# A nanobody against a DUF6176 family protein

The target was a protein of the DUF6176 family from Actinomycetes, possibly a single domain of a longer chain. Its site combined strands bearing E4, T6, F8 and W59, a helix carrying I82, W85 and K86 (given here as a map of the surface), and loops around Y71 and from I89 to D97.

Target sequence: MRVELTRFRVQAGKQEEVAEWMEFLRSHMEAVQETLEPEQMYVETIFSETLDGIDYLYWYSVRGEGGTDLYESSHWLDAKHIEFWKSCIDPAFTPVDLTAQVTMMPARVIDSMHPLPQKQSPGSLPERKH

The binder was a nanobody of 125 residues, numbered sequentially rather than by an antibody scheme.

Starting sequence: DVQLVESGGGLVQPGGSLRLSCAASGRTFSIPLMGWFRQAPGKEREFVVAIDWDGNTKDAVSLEGRFTISRDNAKNTVYLQINSLRPEDTAVYYCASGGSFDEELVEPPDYWWYWGQGTLVTVSS

Backbone model:
Amino acid sequence: MRVELTRFRVQAGKQEEVAEWMEFLRSHMEAVQETLEPEQMYVETIFSETLDGIDYLYWYSVRGEGGTDLYESSHWLDAKHIEFWKSCIDPAFTPVDLTAQVTMMPARVIDSMHPLPQKQSPGSLPERKH
Amino acid sequence: DVQLVESGGGLVQPGGSLRLSCAASGRTFSIPLMGWFRQAPGKEREFVVAIDWDGNTKDAVSLEGRFTISRDNAKNTVYLQINSLRPEDTAVYYCASGGSFDEELVEPPDYWWYWGQGTLVTVSS
Repeated sequence: MRVELTRFRVQAGKQEEVAEWMEFLRSHMEAVQETLEPEQMYVETIFSETLDGIDYLYWYSVRGEGGTDLYESSHWLDAKHIEFWKSCIDPAFTPVDLTAQVTMMPARVIDSMHPLPQKQSPGSLPERKH
Repeated sequence: DVQLVESGGGLVQPGGSLRLSCAASGRTFSIPLMGWFRQAPGKEREFVVAIDWDGNTKDAVSLEGRFTISRDNAKNTVYLQINSLRPEDTAVYYCASGGSFDEELVEPPDYWWYWGQGTLVTVSS
């Protein structure tokens, strides 16, 4: 299990695009959830802050080992997510990777954080094609 | 964090070819731009080539197209193909990840956020 928190700076004047980005994620949550399982992403939360007129986004994640990465997903949602990231995130600001000191959660939550079964037969349940 | 691990460096003769690999892991949506830099002894780190998420590439004009980047999204890996190797290509080659493909921002190392440890390429007869 890896717990990460990273601070990114938002480009000046991109507040409306950031809001559109967050709404895009909220309005497509079912599709987002489909991308999280292959990545072994148990929790992903985006926080925002405005400090002295400068906007920041904080990316908090709890991941398992051996998950697939964004580049392995060719899903249209991931492509759109990257477009927003390019438009909104300030490349001149080196992200701040915060060190996780302690992560506390109930044992039942820890016990739920296991890799999904792999190599399920594709023919176990027929899919409707459209 | 993003972790980048280079491999494939070694000793080659002038005129030869070499393929370097860079495996990326960690928070991958923050690495839409991948690239290669190199640093010869006593010199500054210099830009070689970059590739974005769409597969567009930019290379350093001074390298005359001898360096080609490619990406395998299924393996989260980028490759550097080096052809027609010359003694002046002797350097430590670094994989990097950053956030800007802009022409003015892609070549300076300052705008690249994450770096591998490097792999040594030595070109000698």

In the starting model, CDR1 lay against the target's strands and the Y71 loop, CDR2 met Y71 and the helix, and CDR3 reached W85 and the loop around P91. Binding was never measured, and every structure and effect described here was predicted by computer. Each trial mutated the running best, initially the starting design, and was compared with it.

## CDR2 and CDR3 along the helix and loops

Trial 1 combined W53R in CDR2 with G99L in CDR3 and was predicted to impair binding. W53 had packed against the target's Y71, I82 and K86, while G99 only grazed W85 and P91. The variant could not be placed reliably. An arginine near K86 may have been a poor substitute for a broad aromatic ring, but neither mutation was tested alone.

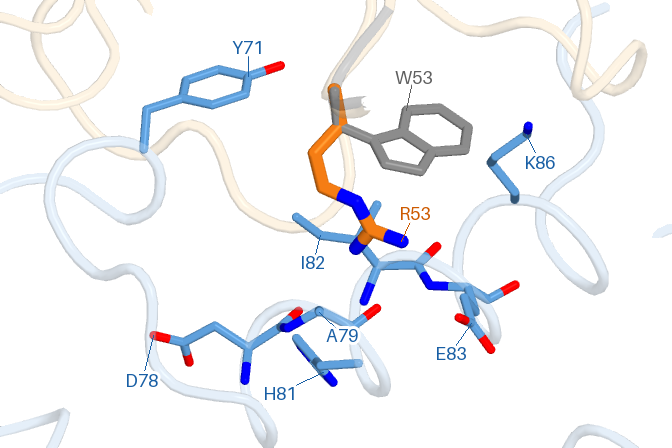
W53R, laid onto the earlier pose near target Y71, I82 and K86, with the old side chain gray, the new one orange and target residues blue. In every panel, a dashed line is a polar contact in that particular model; the discussion ignores those that don't recur across predictions.

In trial 2, the CDR3 mutation Y114L gave a much lower predicted affinity. The tyrosine had only brushed the target's P95 and D97, and the leucine variant had no dependable pose. Such light contact did not explain so large a loss; the ring may have helped support CDR3 itself.

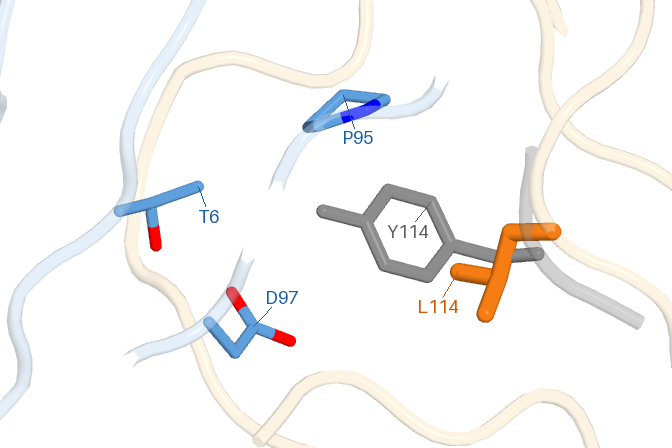
Y114L beside target T6, P95 and D97.

Trial 3 paired G99Y with W113L, both in CDR3, and was predicted to impair binding severely. W113 had packed on the target's W85, P91 and P95 and formed a hydrogen bond to the P91 backbone. Leucine offers less surface and no side-chain donor, a plausible reason why no clear pose emerged, although the bulky tyrosine at 99 could also have contributed.

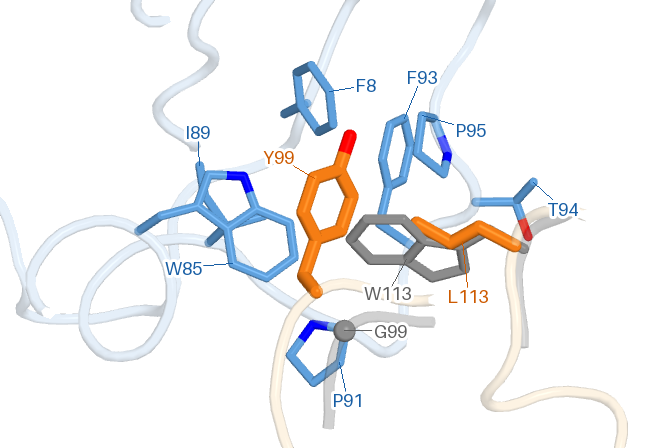
W113L and G99Y, laid onto the earlier pose near target W85, P91 and P95.

## CDR1 at the strands and the Y71 loop

Predicted affinity fell sharply in trial 4, with R27E. In CDR1, R27 had formed salt bridges with the target's E4 and D97, and had packed against and hydrogen-bonded to T6. The variant's placement was uncertain. Reversing the charge probably turned attraction to this acidic patch into repulsion.

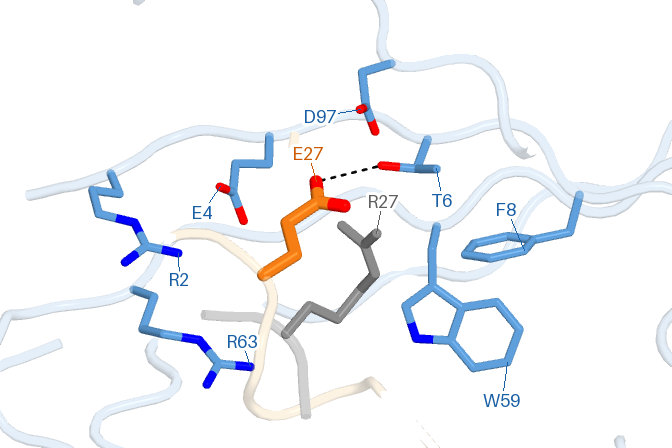
R27E among target E4, T6, F8 and D97.

Trial 5, T28H together with Y114L, was predicted to impair binding. T28 in CDR1 had made only glancing contact with the target's D69 and Y71, as had Y114 with P95 and D97, and the variant found no convincing pose. Since Y114L had been damaging alone, the loss could not be assigned to the histidine.

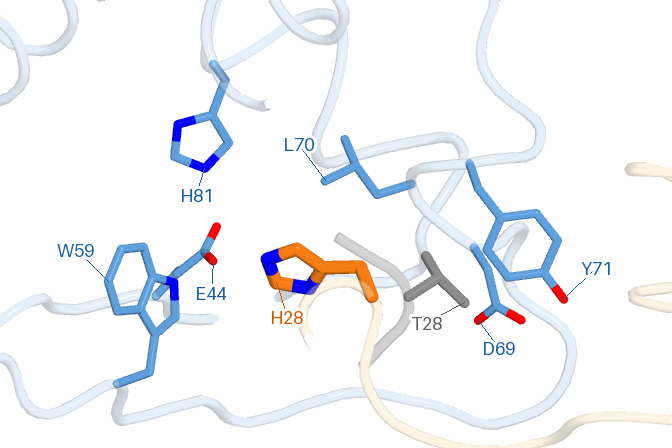
T28H near target D69, L70 and Y71.

## CDR3 around P91

The CDR3 mutations S100T and Y111F in trial 6 left predicted affinity about the same. Threonine packed on the target's P91 as serine had, and phenylalanine took over the tyrosine's contact with A92. The tyrosine hydroxyl therefore seemed dispensable, and the extra methyl at 100 tolerated. Neither mutation was kept.

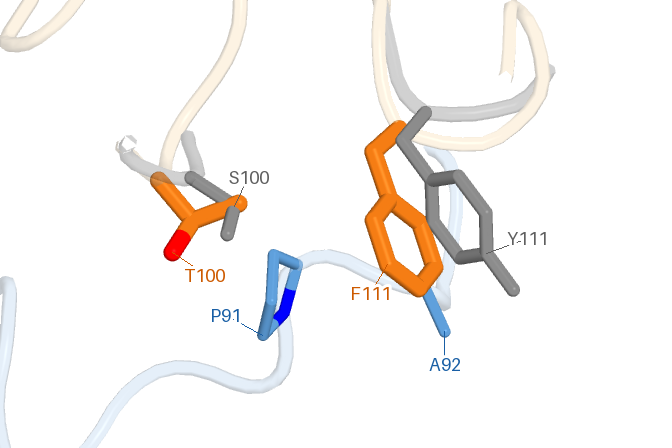
Y111F and S100T against target P91 and A92.

Trial 7 tested G99I alone, with little change in predicted affinity. Where glycine had hardly reached the target, isoleucine packed on W85, K86 and I89, and the binder's W113 also gained I89. However, the binder's P32 exchanged W85 for I82, and its framework residue N76 lost a hydrogen bond to the target's D69. Gains and losses apparently balanced, and glycine was retained.

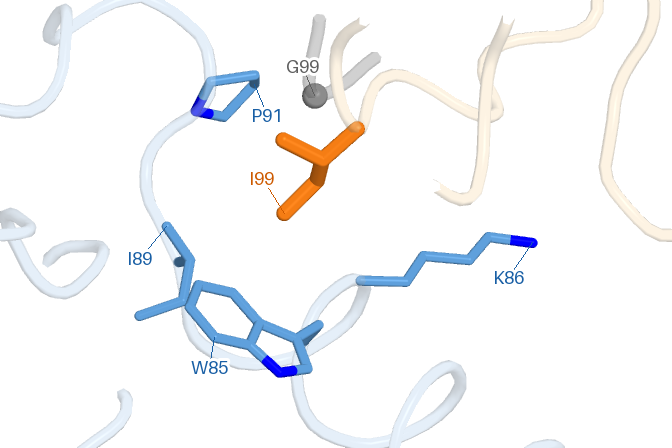
G99I beside target W85, K86, I89 and P91.

## CDR1 and CDR3 across the site

R27Y, in trial 8, was predicted neither to improve nor to impair binding appreciably. The pose shifted, and the tyrosine packed on the target's D69, giving up the arginine's interactions with E4, T6 and D97. The binder's T28 now packed on E4 and hydrogen-bonded to T6, while W113 gained the target's T94. A positive charge at 27 thus appeared unnecessary when neighbours could compensate. The mutation was not carried forward.

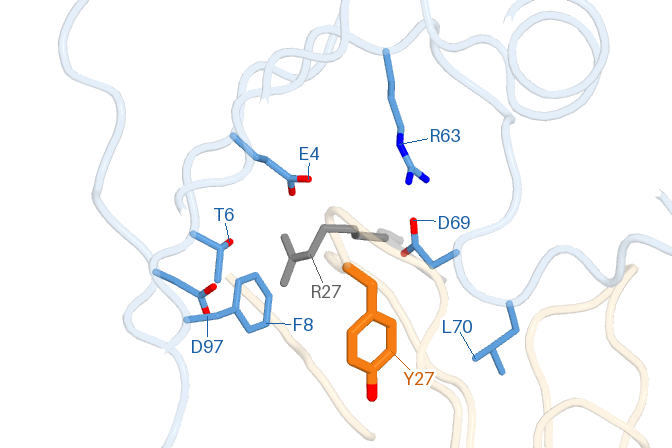
R27Y with target E4, T6, D69 and D97.

For trial 9, which joined I31F in CDR1 to G99R, predicted affinity was far lower. I31 had hydrogen-bonded through its backbone to the target's Y71, and G99 had sat at the edge of W85 and P91. No reliable pose was obtained. The larger side chains may have crowded the approach to the helix, but their effects could not be separated.

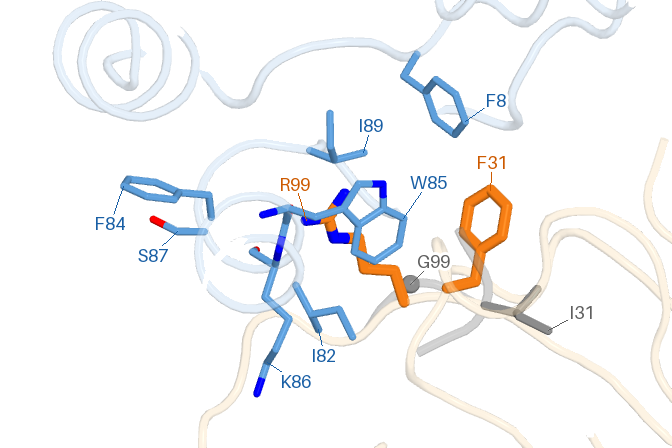
I31F and G99R, laid onto the earlier pose near target F8, I82, W85 and K86.

Trial 10 introduced G99T and Y114D, a pair predicted to impair binding. Both original residues had touched the target only lightly, and the variant's pose was unresolved. Aspartate at 114 removed the ring and could have brought a negative charge near the target's D97, though a contribution from the threonine remained possible.

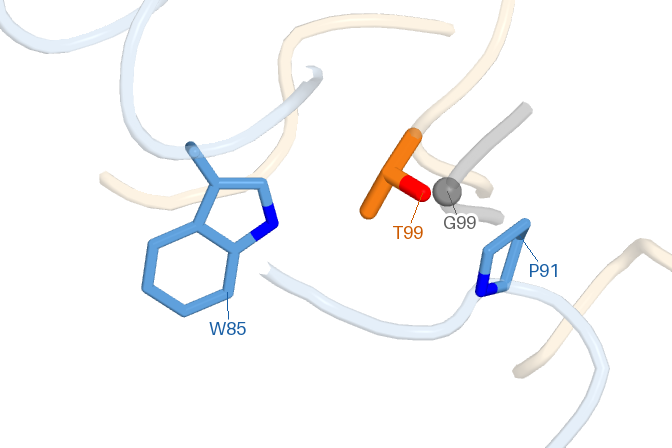
G99T near target W85 and P91.

With T28E and Y111V in trial 11, predicted affinity was lower. T28 had skirted the target's D69 and Y71, Y111 had packed on A92, and the variant could not be positioned with confidence. Repulsion from D69 or loss of the ring at 111 might have been responsible. The starting design remained the running best.

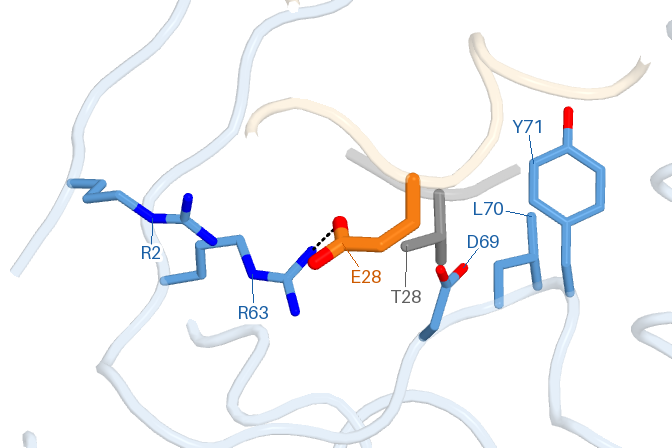
T28E near target D69, L70 and Y71.

## CDR1 and the helix

Trial 12 made I31M and P32W in CDR1 and was predicted to improve binding. Previously, the I31 backbone had hydrogen-bonded to the target's Y71 and P32 had packed on W85. Neither new residue held a consistent contact, so the contacts did not explain the gain. Replacing the rigid proline may have let the loop adopt another shape. Both mutations entered the running best.

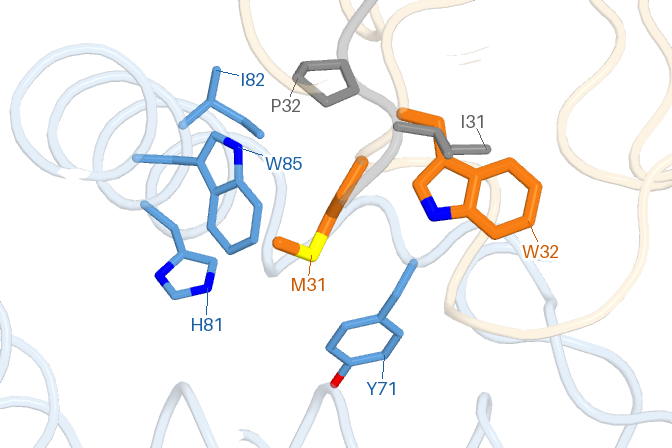
P32W and I31M near target Y71, H81, I82 and W85.

Predicted affinity was higher with F29E in trial 13. F29, which had packed on the target's W59 and L70 at the start, had no persistent contact in the running best. Glutamate hydrogen-bonded to the target's H81 and packed on W85, despite lying near the similarly charged E44. The binder's W113 traded W85 for T94, and its G26 lost a backbone hydrogen bond to the target's R63. A polar link to the helix apparently outweighed these costs, and F29E was kept.

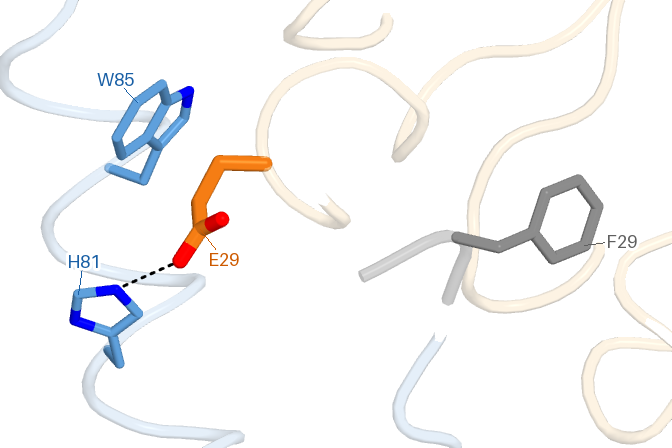
F29E beside target H81 and W85, with the previous binder laid onto the new pose.

Trial 14 combined R27Q and W32F, which were predicted to improve binding greatly. By then R27 packed on the target's F8 and W59 and formed a salt bridge with E44; glutamine kept the packing without the bridge. W32 had settled against H81, I82 and W85, and phenylalanine retained I82 and W85. The binder's G99 gained a backbone hydrogen bond to W85, and W113 returned from T94 to W85. The smaller side chains may have allowed a closer fit around that tryptophan, although neither could be credited alone. Both were carried forward.

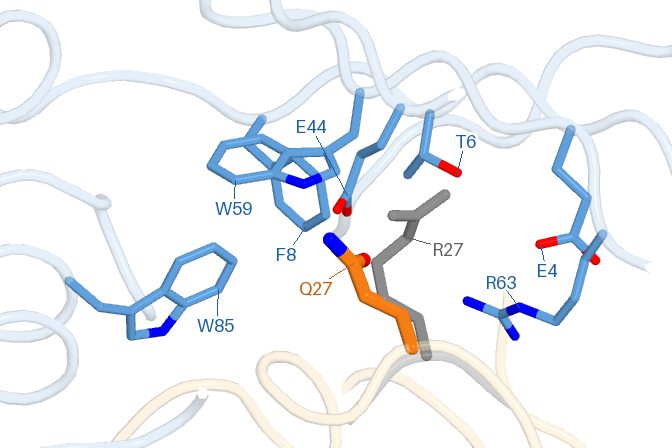
R27Q among target F8, E44, W59 and R63.

## The flanks of the W85 patch

In trial 15, S100N made essentially no difference to predicted affinity. Serine had only a marginal contact with the target's K86 and P91, whereas asparagine packed on P91. This CDR3 position seemed to accept modest polar side chains without rewarding the added contact, and serine stayed.

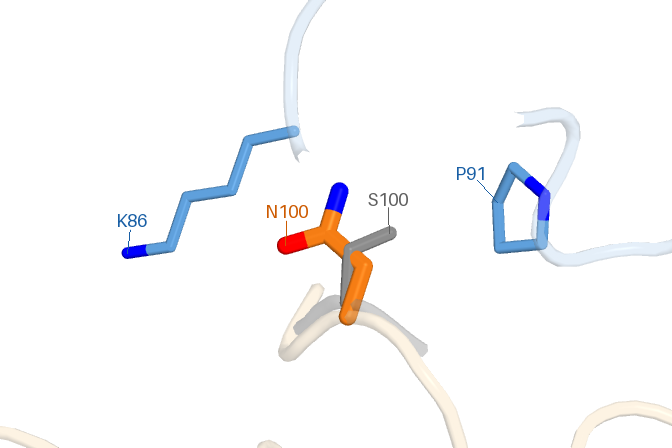
S100N near target K86 and P91.

G99R and S100T together, in trial 16, were predicted to impair binding. Arginine kept the backbone hydrogen bond to the target's W85, packed on W85, K86, I89 and P91, and hydrogen-bonded to the backbones of K86 and I89. Threonine packed on K86, and the binder's L105 and Y111 gained P91 and A92, respectively. These additions did not explain the loss. Partly burying a charge near K86 might have cost more than they returned, and the pair was dropped.

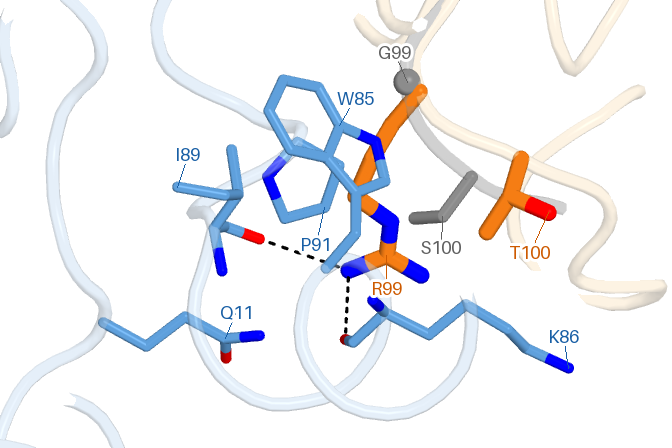
G99R and S100T against target W85, K86, I89 and P91.

Trial 17, Q27R with W53R, gave a much lower predicted affinity. The restored R27 still packed on the target's F8 and W59 and hydrogen-bonded to T6, but lay near the positively charged R63. R53 kept the tryptophan's contact with Y71 but lost I82. The binder's G99 also lost its hydrogen bond to W85, while W113 gained T94. Repulsion and a looser hold on the helix were both plausible causes, and the running best was unchanged.

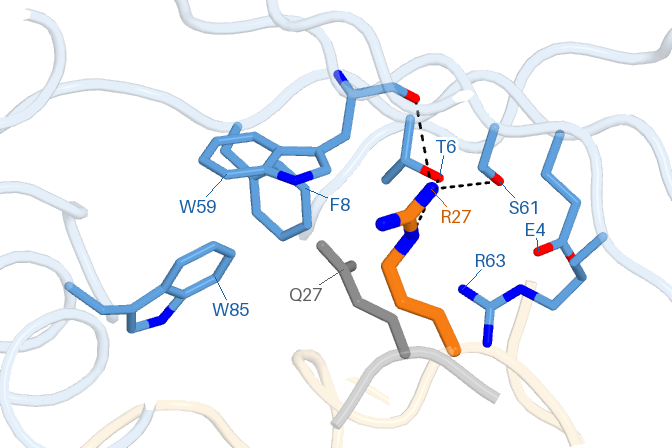
Q27R among target T6, F8, W59 and R63.

## The whole interface

The best design was that of trial 14, carrying R27Q, F29E, I31M and P32F relative to the start. Its predicted affinity was far higher than that of the starting design, and its interface was modelled with confidence.

Final sequence: DVQLVESGGGLVQPGGSLRLSCAASGQTESMFLMGWFRQAPGKEREFVVAIDWDGNTKDAVSLEGRFTISRDNAKNTVYLQINSLRPEDTAVYYCASGGSFDEELVEPPDYWWYWGQGTLVTVSS

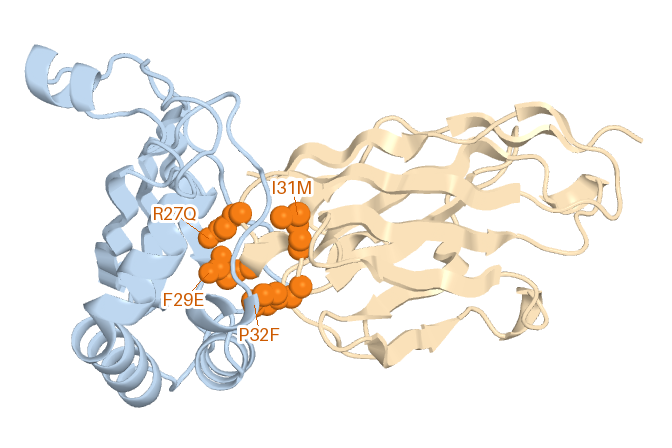
The final complex, with the target pale blue, the binder pale orange and the side chains that differ from the start as orange spheres.

The predictions favored a binder that surrounded the target's W85 and covered the nonpolar surface nearby. The binder's F32 packed on I82 and W85, and W53 on Y71 and I82. W113 spanned F8, W85, P91 and P95 and hydrogen-bonded to the P91 backbone. Y111 rested on P91, and phenylalanine had appeared adequate at that position in the starting pose.

Polar groups completed the modelled fit. Glutamate at 29 hydrogen-bonded to the target's H81, neutral glutamine at 27 lay on F8 and W59, and the G99 backbone bonded to W85. Y114 packed on and hydrogen-bonded to the target's D97, while the binder's D1 made backbone hydrogen bonds to E4 and D97 despite their like charges.

The clearest changes to avoid were glutamate at 27 and leucine at 114, each predicted to impair binding strongly on its own in the starting design. Replacing W53 or W113, or placing arginine at 99, also fared poorly, though only in combinations. Extra contacts at 99 and 100 never raised predicted affinity, so the predictions favored leaving those positions small and keeping aromatic side chains at 32, 53, 113 and 114.